The binder covered a surface where strands, loops and part of a helix meet, with small nonpolar side chains and prolines lying among acidic groups. This surface belonged to a DUF3293 domain-containing protein from an unclassified Massilia, and the binder was a nanobody. All structures were modelled, and every statement about binding is a prediction from a computed interface, not a measurement.

Target sequence: MDTAIPPETVAAYLAADFIVDADPSFVMHIGQRCDAIAALGASCCAFITACNPLGEPADAAINEQRQAAFAQTLTERGLTYRTGAGCDPKEEWPCEPSFLILDLPLAEAKTMGQTLKQNAIVWCGADLVPQLILLR

Starting nanobody: DVQLVESGGGLVQPGGSLRLSCAASESISSGDPMAWYRQGPGEQRELVAVILGGGSTYYADSVKGRFTISRDNAKNMVYLLMSNLRPEDTAVYYCNRGGYGPWGQGTQVTVSS

The two are predicted to dock like this:
């Protein structure tokens, strides 16, 4: 299936560490079962950022404003979320502040990521295996 | 306009410890991840440790169990406590808002037998 996302960008997403602010904290990796997710008590979850729409680097201050607005939206919708970050310790691309959103069904997660003009999101269902979902 | 100034580097023997400090010139959002990176001779800069606003931490495998990142949001400070240092840890260490430049001058850590 073709995508408008550059192949090196998709590869970077697949290799990234998706860090979750929990007690204890944990890291998700695409395609690897993450048992720590089960402790959150959710039926599914989505890892989504408002930073760097279309993968185009923006000012930290602009991304901070985007993340703050996104958090407000989550709160207004009554969604439970945890802070997180997508990082690549072997690449030179920046860590992106993100949210792990609990109990967000895949269809709604895709819509949310599309509204935020994101290339991709991470979604995890009952199998506890995070999946990369391309939105373009 | 936020400036990040790294300090605390130096020469240390293998097995030794150092504490690096990162001072921000202005308040940093508690929501921003803060990170330490390092760049060894002839190498690309690599992520060492990340701390999220809620206090959760992440470490590269090469430093896990030996390094501790912390932050004091009230003082606009980020720290890296490095223990059991090895020659491979020799590098210039940089503090950054998760890799969103600009990069400071960093602080040199040299681990030499």
């Amino acid at each position: 299936m073709d995508t408008a996302i550059p192949p090196e960008t998709v590869a970077a997403y697949l290799a990234a560490d998706f860090i979750v602010d929990a007690d204890p904290s944990f890291v998700m990796h695409i395609g690897q079962r993450c048992d720590a997710i089960a402790a959150l008590g959710a039926s599914c979850c989505a890892f989504i950022t408002a930073c760097n729409p279309l993968g185009e680097p923006a000012d930290a201050a602009i991304n901070e404003q985007r993340q703050a607005a996104f958090a407000q939206t989550l709160t207004e919708r009554g969604l439970t979320y945890r802070t997180g970050a997508g990082c690549d310790p072997k690449e030179e691309w920046p860590c992106e502040p993100s949210f792990l959103i609990l109990d967000l069904p895949l269809a709604e997660a895709k819509t949310m990521g599309q509204t935020l003009k994101q290339n991709a999101i991470v979604w995890c269902g009952a199998d506890l295996v995070p999946q990369l979902i391309l939105l373009r | 306009d936020v400036q990040l100034v790294e300090s605390g580097g130096g020469l240390v023997q293998p097995g030794g410890s150092l504490r690096l400090s990162c001072a921000a010139s202005e308040s940093i959002s508690s929501g921003d991840p803060m990170a330490w990176y390092r760049q060894g001779p002839g190498e690309q800069r690599e992520l060492v440790a990340v701390i999220l606003g809620g206090g959760s931490t992440y470490y590269a495998d090469s430093v896990k169990g030996r390094f501790t990142i912390s932050r004091d949001n009230a003082k606009n400070m980020v720290y890296l406590l490095m223990s059991n240092l090895r020659p491979e840890d020799t590098a210039v260490y940089y503090c950054n808002r998760g890799g969103y430049g600009p990069w400071g001058q960093g602080t040199q850590v040299t681990v030499s037998s």

Numbering runs sequentially along each chain, without an antibody scheme. Each trial was compared with the baseline, the best design up to that point.

## Trial 1: Tyr100Asn

Binder Tyr100, in CDR3, had no assignable contacts because the starting design could not be placed reliably on the target. With asparagine there, predicted binding was much stronger, and the variant became the baseline. Asn100 rested against target Pro57 and hydrogen-bonded to the backbone of target Ala58. A short amide probably suited this loop edge better than a bulky ring.

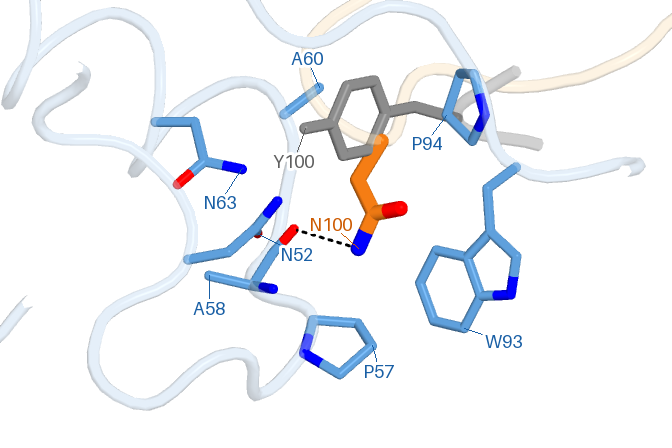
Tyr100Asn near target Pro57, Ala58 and Ala60, with the old side chain gray, the new one orange and target residues blue. The close-ups each come from a single predicted structure, whose polar contacts are dashed; the discussion ignores those that don't recur across predictions.

## Trial 2: Gly54Ser

In CDR2, binder Gly54 hydrogen-bonded through its backbone to target Asp21. Serine was predicted to be neutral and was not kept. Ser54 also bonded to Asp21, while binder Leu52 lost contact with target Ile19. The small polar side chain apparently preserved an interaction without adding much.

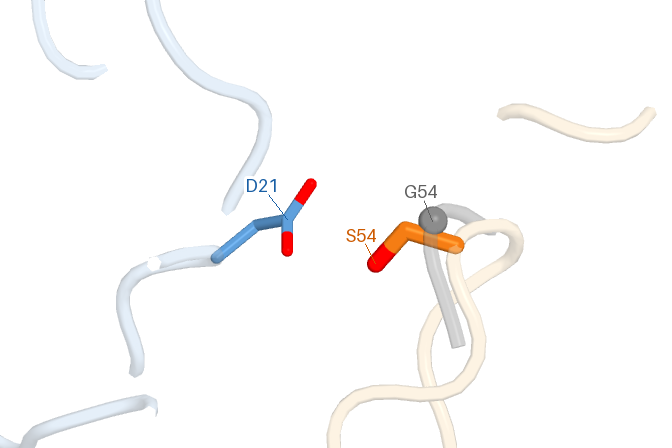
Gly54Ser beside target Asp21.

## Trial 3: Gly54Tyr

The same binder glycine, with its backbone bond to target Asp21, was changed to tyrosine. The calculation strongly disfavored this replacement, and the baseline stood. No dependable binding arrangement remained, suggesting that a position with room for serine could not hold an aromatic ring.

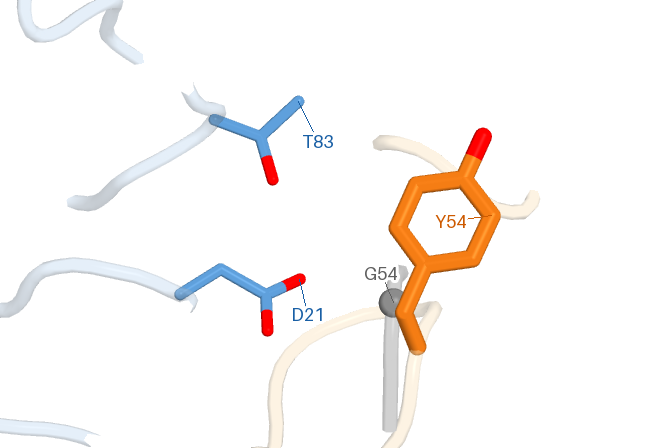
Gly54Tyr with target Asp21 and Thr83.

## Trial 4: Leu52Arg

Binder Leu52, in CDR2, lay against target Ile19 and Asp21. Arginine made the design far less likely to bind, by the model, and was dropped. The nanobody's placement became uncertain. Although arginine might have paired with Asp21, its long, charged side chain was probably a poor neighbour for Ile19.

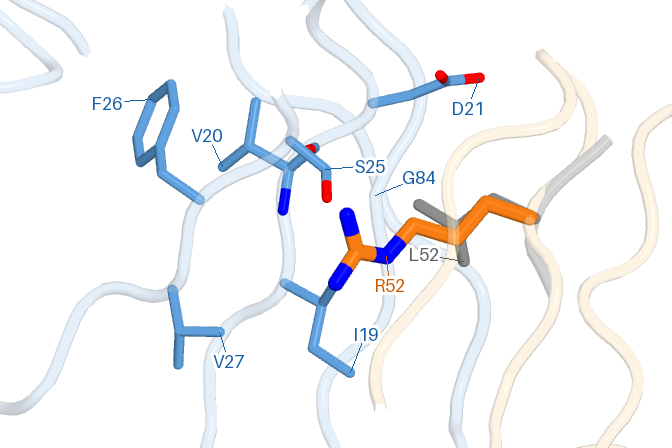
Leu52Arg overlaid on the baseline pose, near target Ile19, Val20 and Asp21.

## Trial 5: Tyr58Thr

Binder Tyr58, also in CDR2, hydrogen-bonded to target Asp17 and covered target Ile19 and Val27. The modelled interaction got much weaker with threonine, so tyrosine stayed. The variant had no well-defined position on the target. Threonine retains a hydroxyl, but it likely lacked the reach to meet Asp17 and the breadth to cover the nonpolar strand residues.

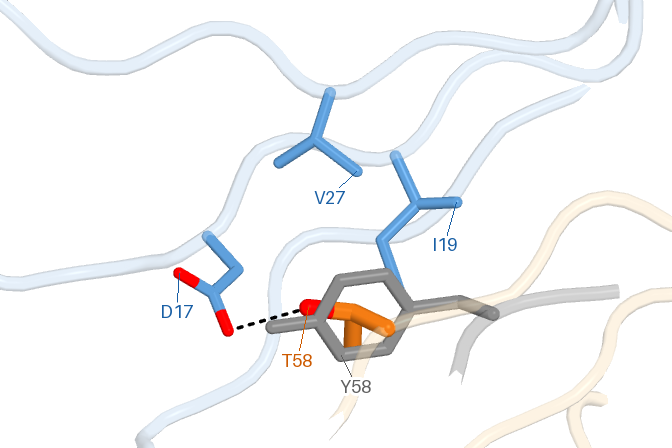
Tyr58Thr with target Asp17, Ile19 and Val27.

## Trial 6: Gly101Asp

Binder Gly101, in CDR3, only grazed Ala60 on the target helix. Aspartate was predicted to be highly deleterious and was discarded. The model no longer settled on a complex. Added bulk, negative charge near an acidic surface, or the loss of glycine's flexibility could each have contributed.

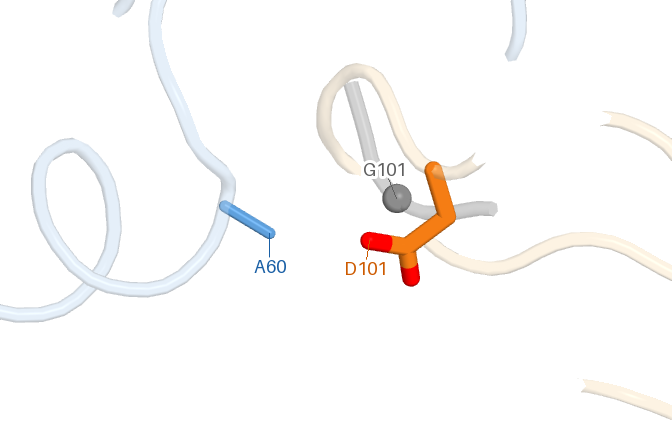
Gly101Asp beside target Ala60.

## Trial 7: Arg97Gly

From CDR3, binder Arg97 formed a salt bridge with target Glu64. Predicted binding was far weaker with glycine, and arginine was retained. The variant could not be positioned reliably, which suggested that the charge pair helped anchor CDR3 to the helix.

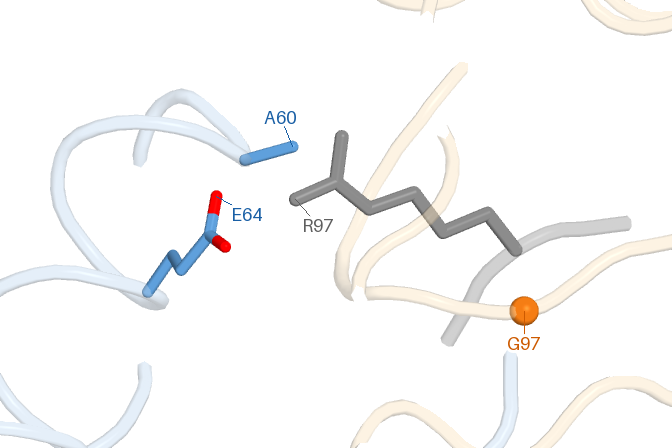
Arg97Gly with target Ala60 and Glu64.

## Trial 8: Gly101Glu

Glutamate took the place of binder Gly101, which made only glancing contact with target Ala60. This was heavily disfavored by the calculation and left the baseline unchanged. As with aspartate, no trustworthy arrangement emerged, so moving the acidic group farther from the backbone evidently did not help.

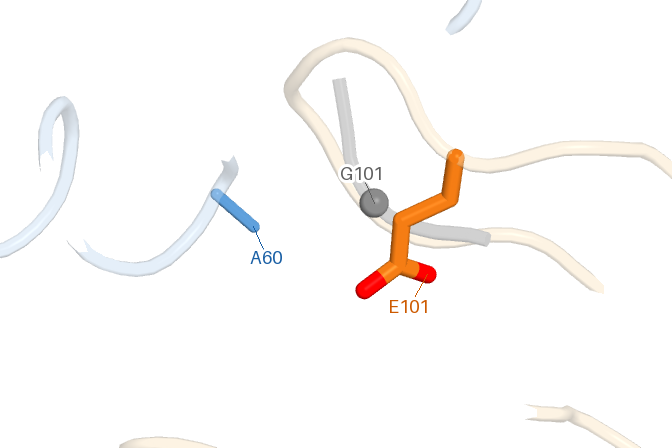
Gly101Glu beside target Ala60.

## Trial 9: Gly101Asn

Binder Gly101, at the fringe of target Ala60, was changed to uncharged asparagine. The modelled interaction got weaker, and the replacement was not adopted. Asn101 sat against Ala60, but binder Pro33 lost contact with target Cys95. The penalty was milder than with the acids, suggesting that charge was at most part of the problem.

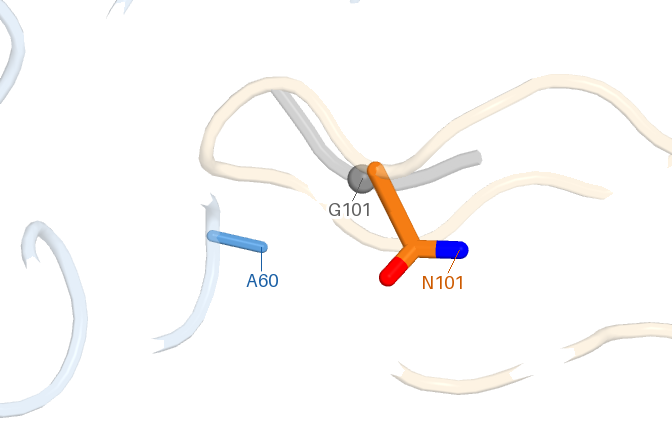
Gly101Asn beside target Ala60.

## Trial 10: Leu52His

Histidine replaced binder Leu52, the neighbour of target Ile19 and Asp21. By the model, the variant was much less likely to bind, and leucine stayed. Its location on the target was unresolved. Histidine and arginine differ in shape but are both polar, so this site probably depended on leucine's nonpolar fit.

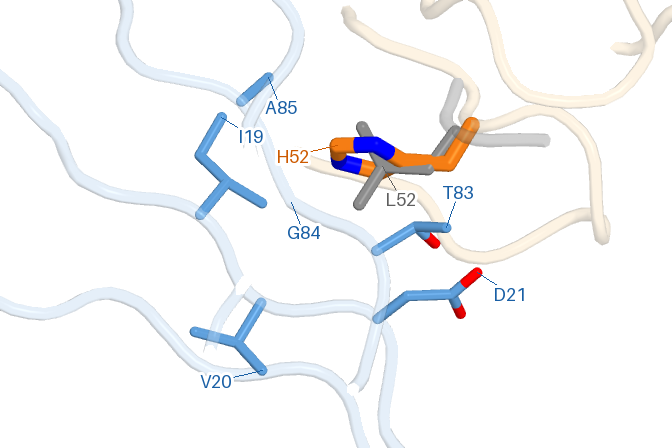
Leu52His overlaid on the baseline pose, near target Ile19, Asp21 and Gly84.

## Trial 11: Gly101Lys

Lysine brought a positive charge to binder position 101, where glycine just brushed target Ala60. Predicted binding became far weaker, and the variant was set aside. Again the model found no convincing complex. With both charge signs disfavored, simple repulsion seemed a less likely explanation than tight space or a backbone shape requiring glycine.

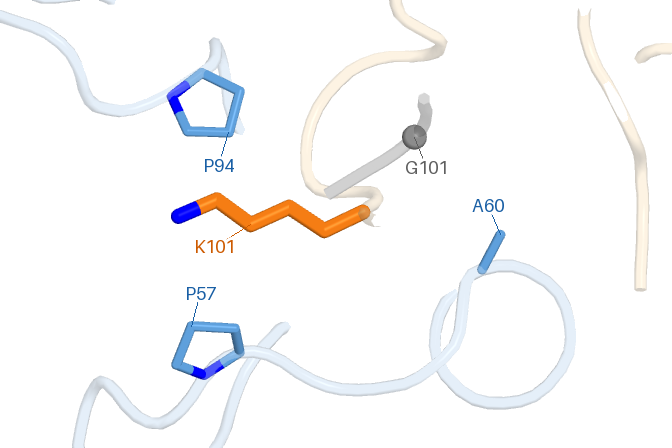
Gly101Lys with target Pro57, Ala60 and Pro94.

## Trial 12: Gly99Leu

The backbone of binder Gly99, in CDR3, hydrogen-bonded to target Asn63 and to the backbone of target Cys95. Leucine left the modelled interaction about the same and was not carried forward.

Leu99 nestled among target Ala60, Asn63, Glu64 and Pro97. Elsewhere, binder Tyr37 met target Pro94 and binder Leu52 met target Val20, while binder Pro33 and Val50 both parted from target Cys95. The new packing seemed to be offset by what was given up.

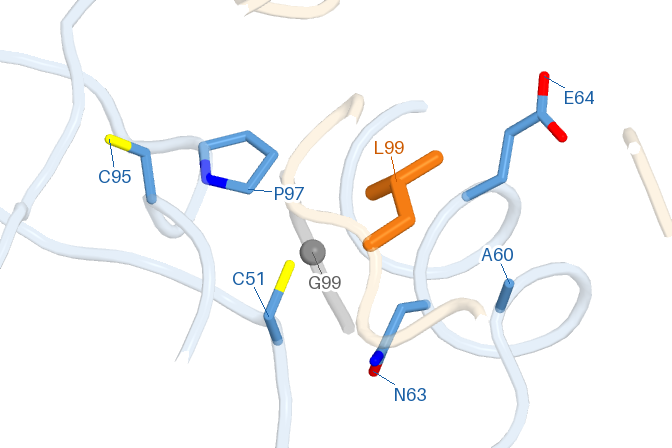
Gly99Leu among target Ala60, Asn63, Glu64, Cys95 and Pro97.

## Trial 13: Gly31Leu

In CDR1, binder Gly31 had only slight contact with target Pro97. Leucine was favored by the calculation, and this design became the baseline. Leu31 reached target Gln67, Ala68 and Phe99, plausibly burying nonpolar surface that glycine had left uncovered.

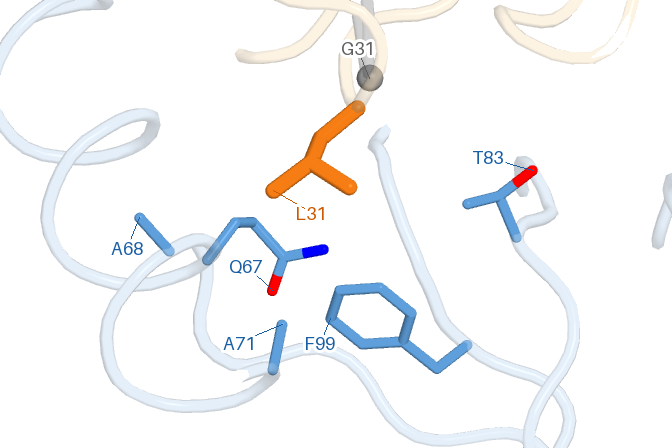
Gly31Leu with target Gln67, Ala68 and Phe99.

## Trial 14: Arg97Phe

Binder Arg97, the salt-bridge partner of target Glu64, was exchanged for phenylalanine. The replacement was predicted to be strongly deleterious and was not kept. The complex became ill-defined, as it had with glycine. Since a large neutral ring did not substitute either, the positive charge was probably what mattered.

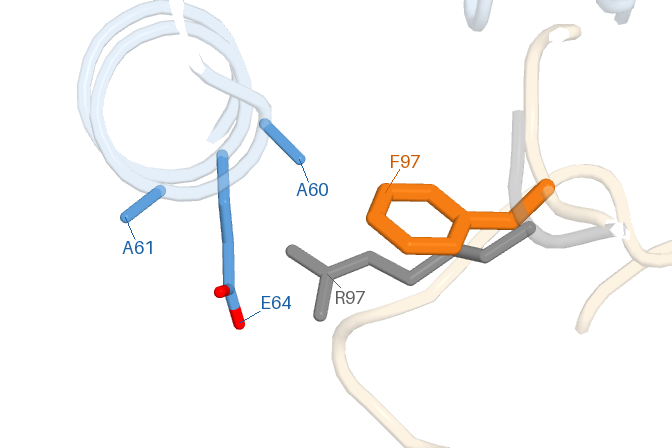
Arg97Phe overlaid on the baseline pose, near target Ala60, Ala61 and Glu64.

## Trial 15: Gly53Leu

Binder Gly53, in CDR2, lightly skimmed target Asp21. With leucine, predicted binding was stronger, and the variant became the baseline.

Leu53 itself made no persistent contact with the target. Instead, binder Ser30 gained a hydrogen bond to target Glu64, binder Tyr37 gained one to the backbone of target Cys95, and binder Leu47 met target Cys87. Binder Ser29 left target Glu64, and binder Leu31 left target Gln67 and Phe99. Leucine may have reshaped the loop and shifted the nanobody's seating, but the contacts did not establish a cause.

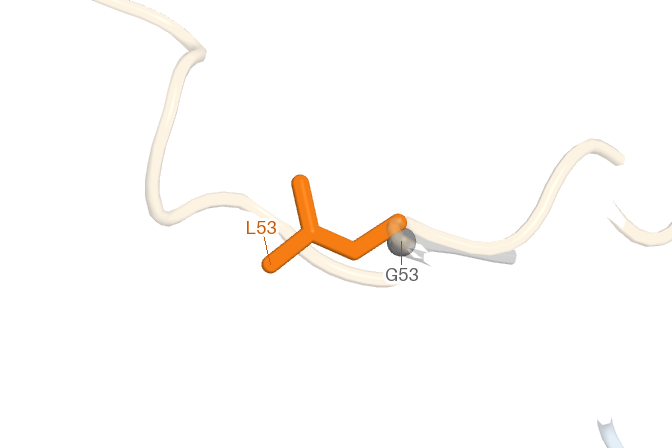
Gly53Leu, with no target residue close enough to be drawn.

## Trial 16: Gly101Leu

In the new baseline, binder Gly101 lay at the margins of target Ala60 and Pro94. Leucine made the modelled interaction much weaker, and glycine remained. Leu101 did lean on Ala60, so its contacts did not explain the loss. Acidic, basic, amide and nonpolar side chains had all been disfavored here, pointing to a need for glycine's small size or backbone freedom.

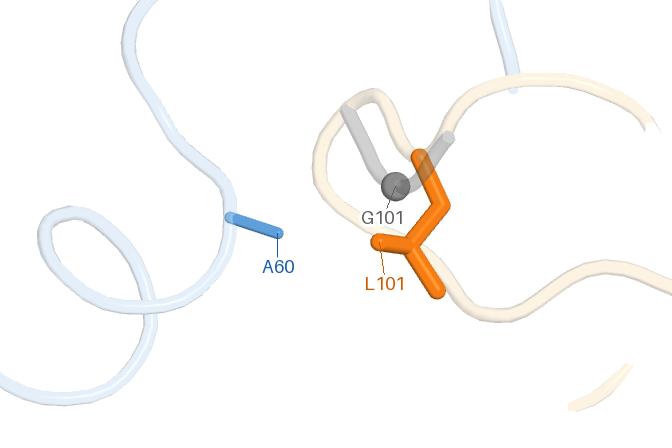
Gly101Leu beside target Ala60.

## The best design and what the predictions favored

The best design was Gly31Leu+Gly53Leu+Tyr100Asn. Its predicted binding was far stronger than that of the starting nanobody, and its interface was modelled with confidence.

Final nanobody: DVQLVESGGGLVQPGGSLRLSCAASESISSLDPMAWYRQGPGEQRELVAVILLGGSTYYADSVKGRFTISRDNAKNMVYLLMSNLRPEDTAVYYCNRGGNGPWGQGTQVTVSS

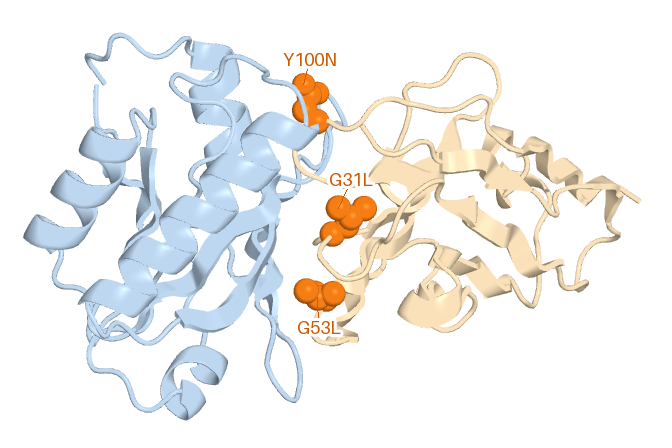
The whole final complex, with the target pale blue, the binder pale orange and side chains that differ from the start as orange spheres.

Along the target's helix and adjoining loop, the predictions favored a positive charge at binder position 97 to pair with target Glu64, and a short amide at binder position 100 to bond to the backbone of target Ala58. On the target's strands, they favored nonpolar leucine at binder position 52, finally seated against target Asp21 and Gly84. They also favored tyrosine at binder position 58, whose ring covered target Ile19 and Val27 while it bonded to target Asp17.

Binder framework residues Tyr37, Leu47 and Trp103 engaged the target loop around Pro94 and Cys95, although they were never varied. Leucines at binder positions 31 and 53 were predicted to help, but neither held a steady target contact in the final model. Binder position 99 accepted glycine or leucine, and position 54 glycine or serine.

The predictions argued against polar replacements for binder Leu52, a large ring at position 54, shortening Tyr58, removing the charge of Arg97, and every side chain tried in place of Gly101.